Scientist: The target is a MurR/RpiR family transcriptional regulator from Caldifermentibacillus hisashii, possibly just one domain of it, and the binder is a nanobody. Both are numbered sequentially along the chain.

Target sequence: MQFQERIQKYEYKLNDTDDQIIEYIINHKQEITNISIQTLASRLYTVPNTIVRLSKKLGYDGFSHLKNSLKDELVNREIPVENSTYSIIKKHLN

Starting nanobody: EVQLVESGGGVVQPGGSLRLSCVASRINFRSYMFAWYRQTPGNQRDWLATIFRRRSANYADSVKGRFTVSRDNAKNTVYLQMNSLRPEDTALYYCRDNLNEYWGQGTLVTVSS

The two are predicted to dock like this:
Amino acid sequence: MQFQERIQKYEYKLNDTDDQIIEYIINHKQEITNISIQTLASRLYTVPNTIVRLSKKLGYDGFSHLKNSLKDELVNREIPVENSTYSIIKKHLN
Amino acid sequence: EVQLVESGGGVVQPGGSLRLSCVASRINFRSYMFAWYRQTPGNQRDWLATIFRRRSANYADSVKGRFTVSRDNAKNTVYLQMNSLRPEDTALYYCRDNLNEYWGQGTLVTVSS
Repeated sequence: MQFQERIQKYEYKLNDTDDQIIEYIINHKQEITNISIQTLASRLYTVPNTIVRLSKKLGYDGFSHLKNSLKDELVNREIPVENSTYSIIKKHLN
Repeated sequence: EVQLVESGGGVVQPGGSLRLSCVASRINFRSYMFAWYRQTPGNQRDWLATIFRRRSANYADSVKGRFTVSRDNAKNTVYLQMNSLRPEDTALYYCRDNLNEYWGQGTLVTVSS
């Protein structure tokens, strides 16, 4: 199940704090796959347990599962280099 | 199929205001977050603002205090109110849903005397 599908499926469990973490993840997908939960929590001005709770609300076993699942989604993408590089992937993942 | 259609762009003098609209179709609008971006020629798209499902919002520092994002769930529409416009705000403005799958065609804003 992809990250976006999980957000829609489990939206009834999500609070405003969860939504802010999700927004950060959406805008930094590639960065997220390469950083620790401590680094992510620091950037979001929160603690790792908040990120673990969100991951479990989305049906993951924890942040490591979320991170690995997200990494697999990025690897399986096919995007034309020209416009997609400009418009979507580079901007949100850098 | 999801479509996002931006509108409300135009030519405005420095210090002026514009209100952009983004109409979303064929999605469960209430369960989505939306974001506004802008792009100048030869540059990457810059994030400006996000409107959350419960109507709270985050803003980029460059537009905080000048731009306001809002949503009308009954009309499946996201708005960007732009005040105190500057020449550097000249760009093609896009809205996007939280799934990062769909972009609109954009609406052009030109700030020039």

Where is the site?

Colleague: It lies on helices near the target's N-terminus, between Q4 and K29, and includes the loop residues L14 and N15. Every structure and outcome here is computed, not measured in a laboratory. The starting nanobody, our first parent, has no reliable modelled pose.

Scientist: What does N98→E + L99→I do in CDR3?

Colleague: The calculation strongly favors it, and it becomes the parent. A defined pose appears, with I99 against target Q4 and I7, and E98 hydrogen-bonding to target N27 despite the like charge of target E23 nearby. Either replacement, or both, could be responsible.

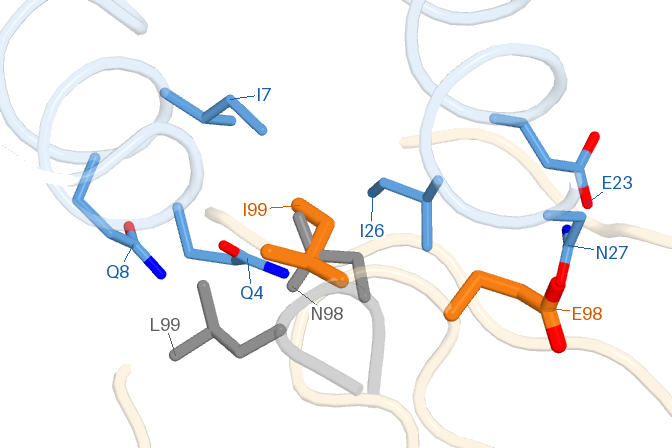
N98→E + L99→I near target Q4, I7, E23 and N27, with old side chains gray, new ones orange and target residues blue. Throughout, dashed lines are the polar contacts of just the one model drawn; the text goes by what most predictions agree on, which may be fewer bonds.

Scientist: And E98→R + I99→L at the same positions?

Colleague: The modelled interaction gets much weaker, leaving no trustworthy pose. Arginine might seem a better neighbor for target E23, but this variant gives up both the glutamate that bonds to target N27 and the isoleucine, so their effects can't be separated.

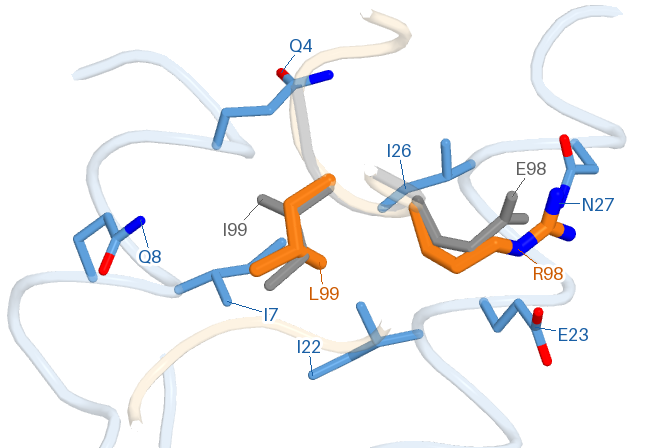
E98→R + I99→L near target Q4, I7, E23 and N27.

Scientist: How about F52→H in CDR2?

Colleague: It is predicted to be very harmful. F52 lies across target D19, Q20 and E23, whereas histidine yields no dependable pose. Its smaller, more polar ring probably covers that helix surface less well.

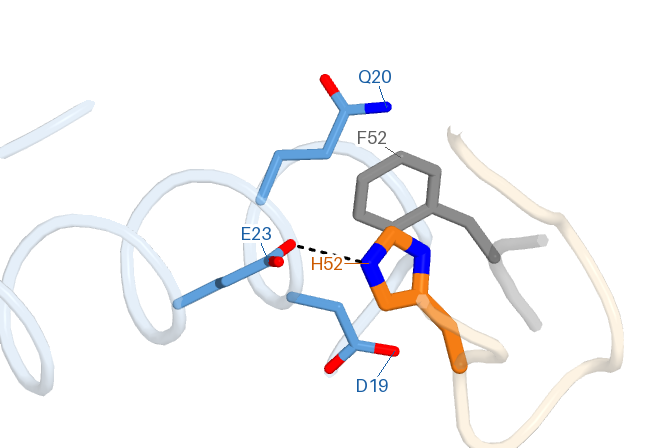
F52→H beside target D19, Q20 and E23.

Scientist: Next door, R53→Y?

Colleague: That underperforms in silico. The arginine's salt bridge to target D19 goes, and tyrosine only grazes target E11. The pose shifts, giving binder R30 a salt bridge to E11 but costing binder S31 its hydrogen bond there. Positive charge seems to suit this acidic patch.

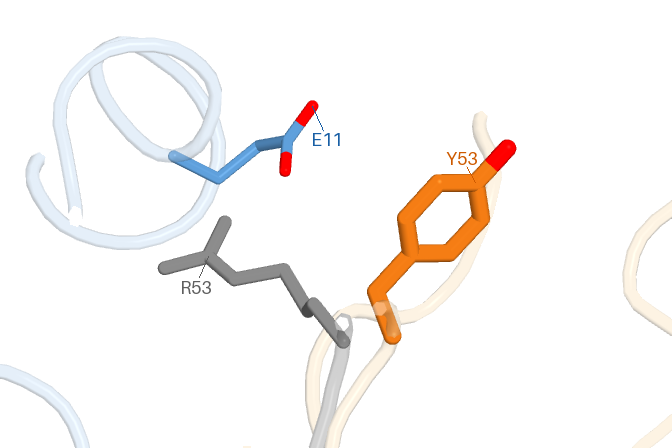
R53→Y beside target E11.

Scientist: What about Y32→A in CDR1 + I99→N?

Colleague: The pair is expected to hurt badly, and the pose becomes uncertain. Alanine can't reproduce Y32's packing and hydrogen bond with target Q8, and polar asparagine is an unlikely substitute for isoleucine against target I7. Either loss could matter.

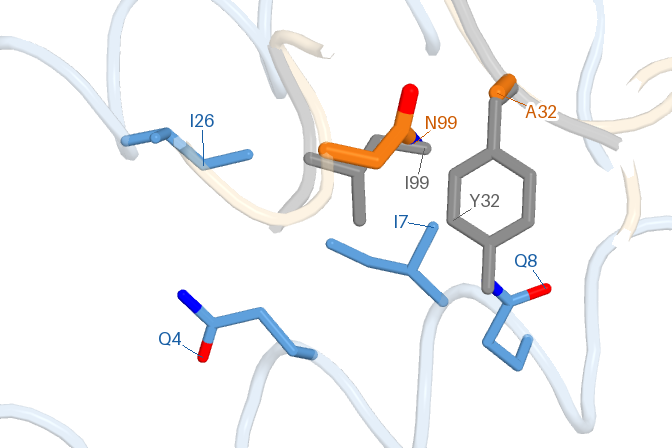
Y32→A + I99→N near target Q4, I7 and Q8.

Scientist: And F52→R + S56→D, both in CDR2?

Colleague: They are strongly disfavored by the calculation, with no convincing pose. The ring over target D19, Q20 and E23 is gone, and an acid replaces a serine that brushes target D16. Lost packing and charge repulsion are both plausible causes.

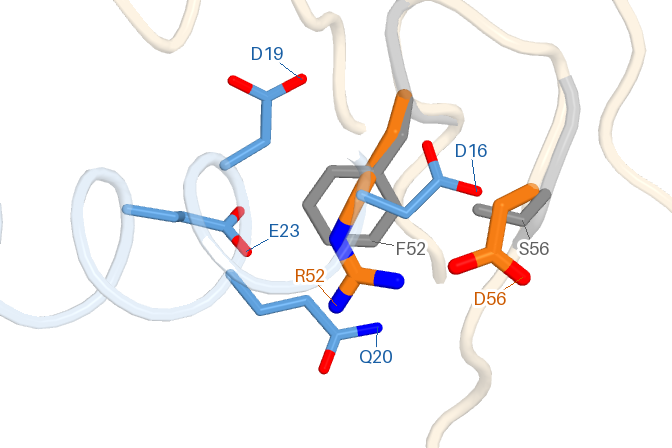
F52→R + S56→D near target D16, D19, Q20 and E23.

Scientist: What happens with N100→Y in CDR3?

Colleague: The modelled interaction gets stronger, so this is the new parent. Asparagine has no lasting contact, while the larger tyrosine rests on target Q4 and Q8, probably helping by covering more surface. Binder M33, R53 and E98 gain packing on target I22, E11 and E23 respectively, though binder E101 loses a hydrogen bond to Q4.

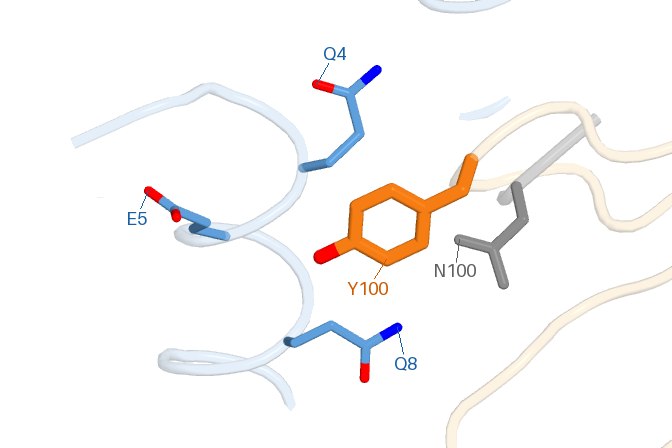
N100→Y beside target Q4, E5 and Q8.

Scientist: Then Y32→I in CDR1?

Colleague: It is expected to hurt. Y32 now only skims target Q8, and isoleucine makes no steady contact. Binder R53 loses its packing on target E11, although binder I99 and E101 gain bonds to target Q4 and R77. The tyrosine may help position its neighbors.

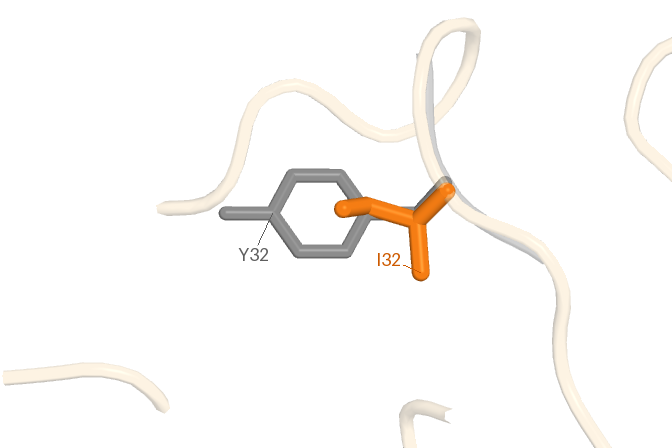
Y32→I, with no target residue close enough to draw.

Scientist: And its neighbor, S31→D?

Colleague: That underperforms severely in silico, and no reliable pose remains. Serine hydrogen-bonds to target E11, so aspartate would replace a donor with a negative charge that probably repels the glutamate.

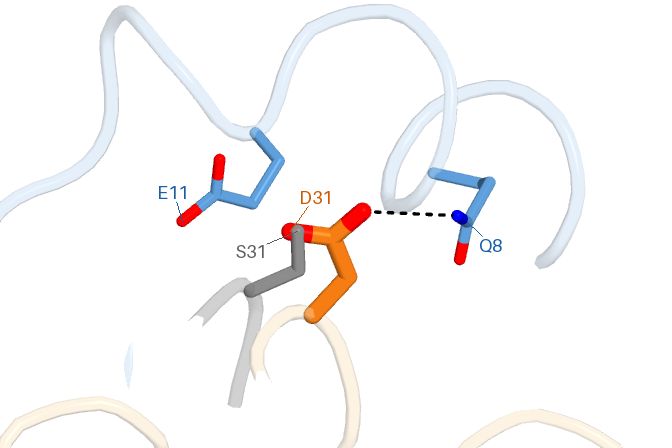
S31→D beside target Q8 and E11.

Scientist: What does R54→Y + I99→V give?

Colleague: A much weaker modelled interaction, without a settled pose. In the parent, R54 hydrogen-bonds to the backbone of target L14, lies against D16 and forms a salt bridge with D19. Tyrosine removes that charge, while valine offers target Q4 and I7 one less carbon. Neither can be blamed alone.

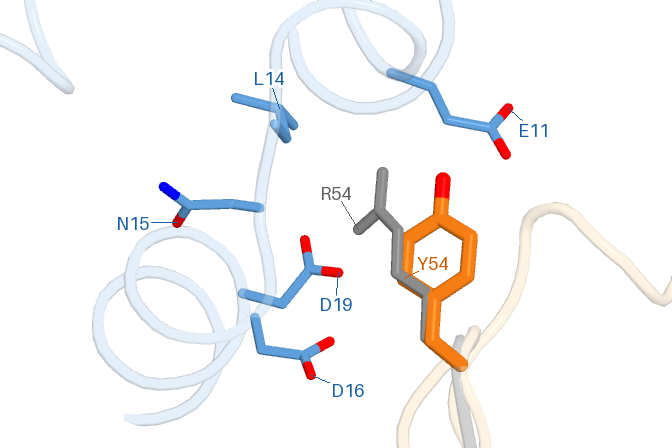
R54→Y near target L14, D16 and D19.

Scientist: How does N58→F fare in CDR2?

Colleague: The calculation heavily disfavors it and finds no credible pose. N58 makes only glancing contact with target Q20, so the contacts don't explain such a large effect.

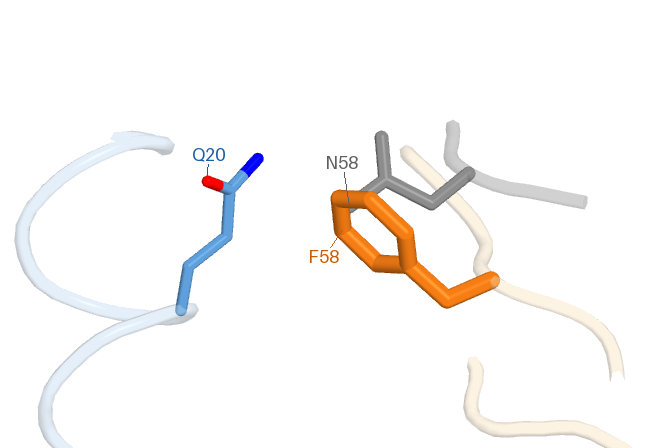
N58→F beside target Q20.

Scientist: And S31→T + E101→D, in CDR1 and CDR3?

Colleague: Together they are predicted to be harmful. Threonine packs on target E11 but hydrogen-bonds to Q8 instead. E101 lies on target I26 and forms a salt bridge with K29, whereas the shorter aspartate merely grazes target H92. Both replacements preserve chemistry but alter contacts, so either may contribute.

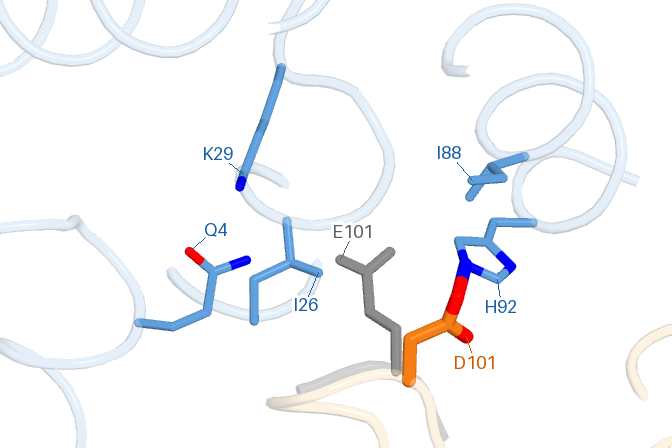
E101→D near target I26, K29 and H92.

Scientist: What about Y32→K?

Colleague: It is expected to hurt a great deal. Lysine skims target Q8 just as tyrosine does, but the pose moves. Binder R53 loses packing on target E11, and binder E98 loses contacts with target E23 and N27. As with isoleucine, this suggests the ring has an indirect, supporting role.

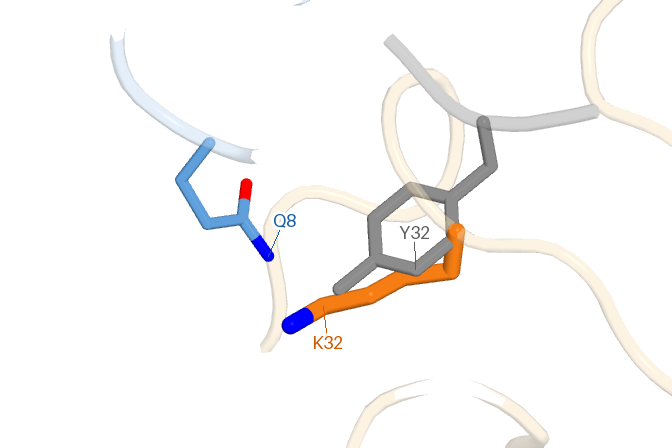
Y32→K beside target Q8.

Scientist: And T50→V in CDR2?

Colleague: The modelled interaction weakens. Threonine packs against target E23 and hydrogen-bonds to it, while valine hardly reaches it. The two are nearly the same shape, which points to the hydroxyl as the useful part.

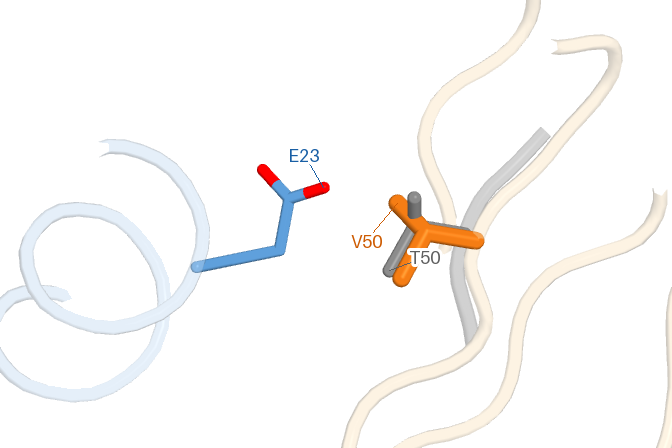
T50→V beside target E23.

Scientist: What does R54→W do?

Colleague: It is predicted to be highly harmful, leaving the pose unresolved. Here the arginine is replaced alone, removing its salt bridge to target D19 and its contacts with L14 and D16. A bulky, neutral ring seems ill suited to this acidic spot.

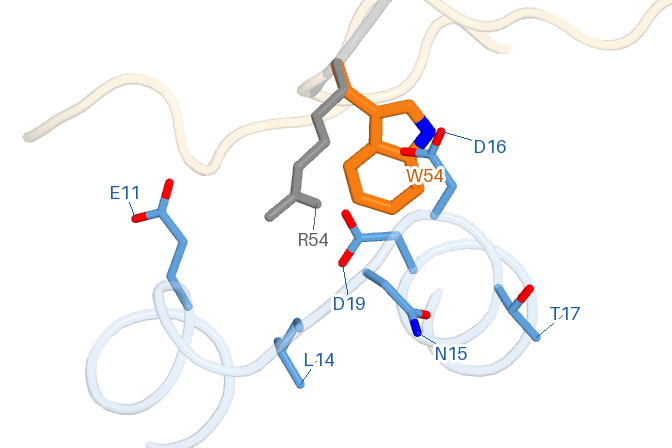
R54→W near target L14, D16 and D19.

Scientist: And E101→N in CDR3?

Colleague: It is disfavored by the calculation. Shorter and uncharged, asparagine loses the salt bridge to target K29 and only brushes I26 and N27. The pose shifts, and binder S31 and R53 lose contacts with target E11. Glutamate's reach and charge may both count.

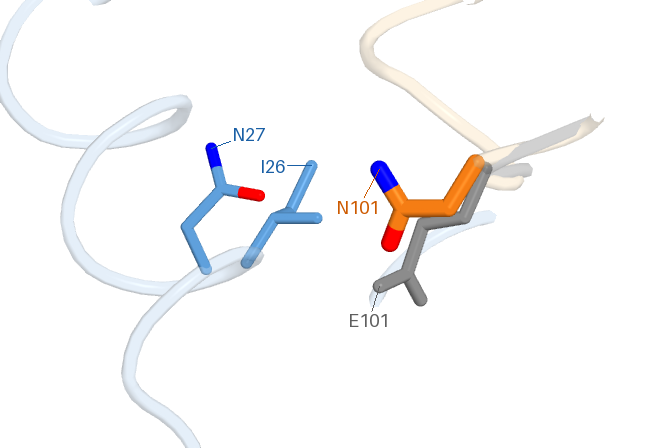
E101→N beside target I26 and N27.

Scientist: How about I99→L + Y100→F?

Colleague: That variant greatly underperforms in silico. Yet leucine still packs on target Q4 and I7, adding Q8, and phenylalanine keeps Q4 and Q8. Binder R53 trades packing on target E11 for a salt bridge, and binder E98 loses packing on target E23. These small differences don't account for the drop.

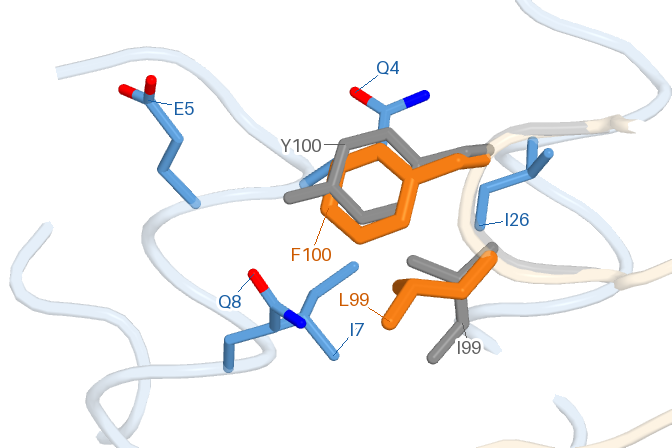
I99→L + Y100→F near target Q4, I7 and Q8.

Scientist: And F52→Y in CDR2?

Colleague: It is predicted to be helpful and is carried forward. Tyrosine keeps the packing on target D19, Q20 and E23, extends it to D16 and hydrogen-bonds to E23. The backbones of binder R54 and S56 also gain hydrogen bonds to D16. Unlike histidine, tyrosine retains the six-membered ring while adding a donor, which probably explains the gain.

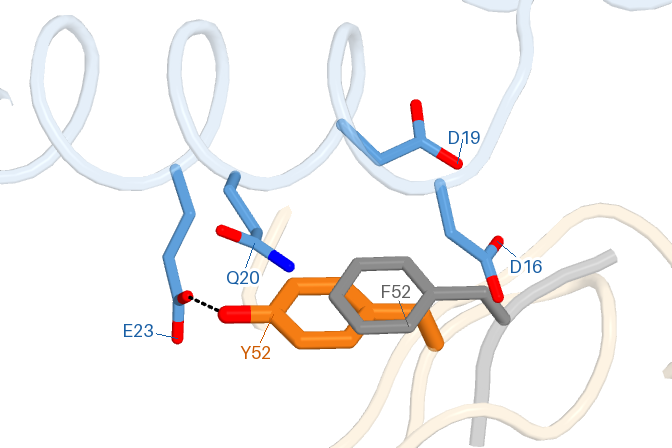
F52→Y beside target D16, D19, Q20 and E23.

Scientist: Which design is best overall?

Colleague: That last variant, carrying F52→Y + N98→E + L99→I + N100→Y. The calculation favors it far above the start and gives it a confident interface.

Its sequence is: EVQLVESGGGVVQPGGSLRLSCVASRINFRSYMFAWYRQTPGNQRDWLATIYRRRSANYADSVKGRFTVSRDNAKNTVYLQMNSLRPEDTALYYCRDEIYEYWGQGTLVTVSS

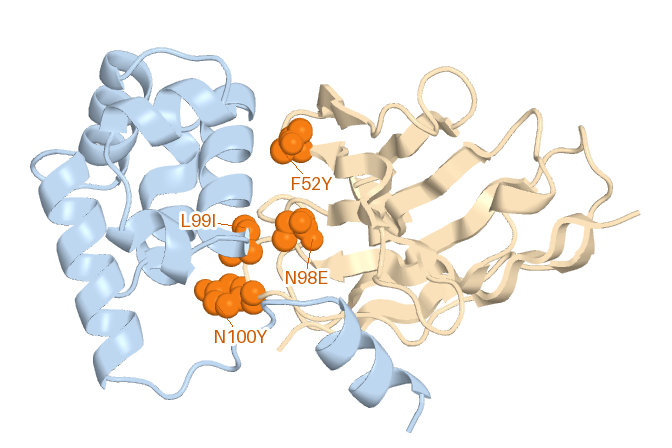
The final complex, with the target pale blue, the binder pale orange and side chains that differ from the start as orange spheres.

Scientist: So what does this target want from a binder?

Colleague: The predictions favor donors and positive charge facing its acidic E11, D16, D19 and E23. On the binder, that means small hydroxyl side chains at S31, T50 and S56, tyrosine at 52, and arginines at 53 and 54. In the final model R53 makes the salt bridge to D19, R54 bonds to the target backbone, and binder M33 packs on D19, I22 and E23.

In CDR3, they favor I99 against target Q4 and I7, Y100 on Q4, E98 sharing target N27 with binder R96, and a full-length glutamate at 101 for target I26 and K29. The evidence for 56, 98 and 99 comes only from paired replacements, and 33 and 96 are never varied.

They argue against an acid at binder position 31, aromatics at 53 or 54, histidine at 52, valine at 50 and a shorter side chain at 101. They also favor keeping binder Y32 and N58, since replacing either is predicted to hurt despite how little it touches the target.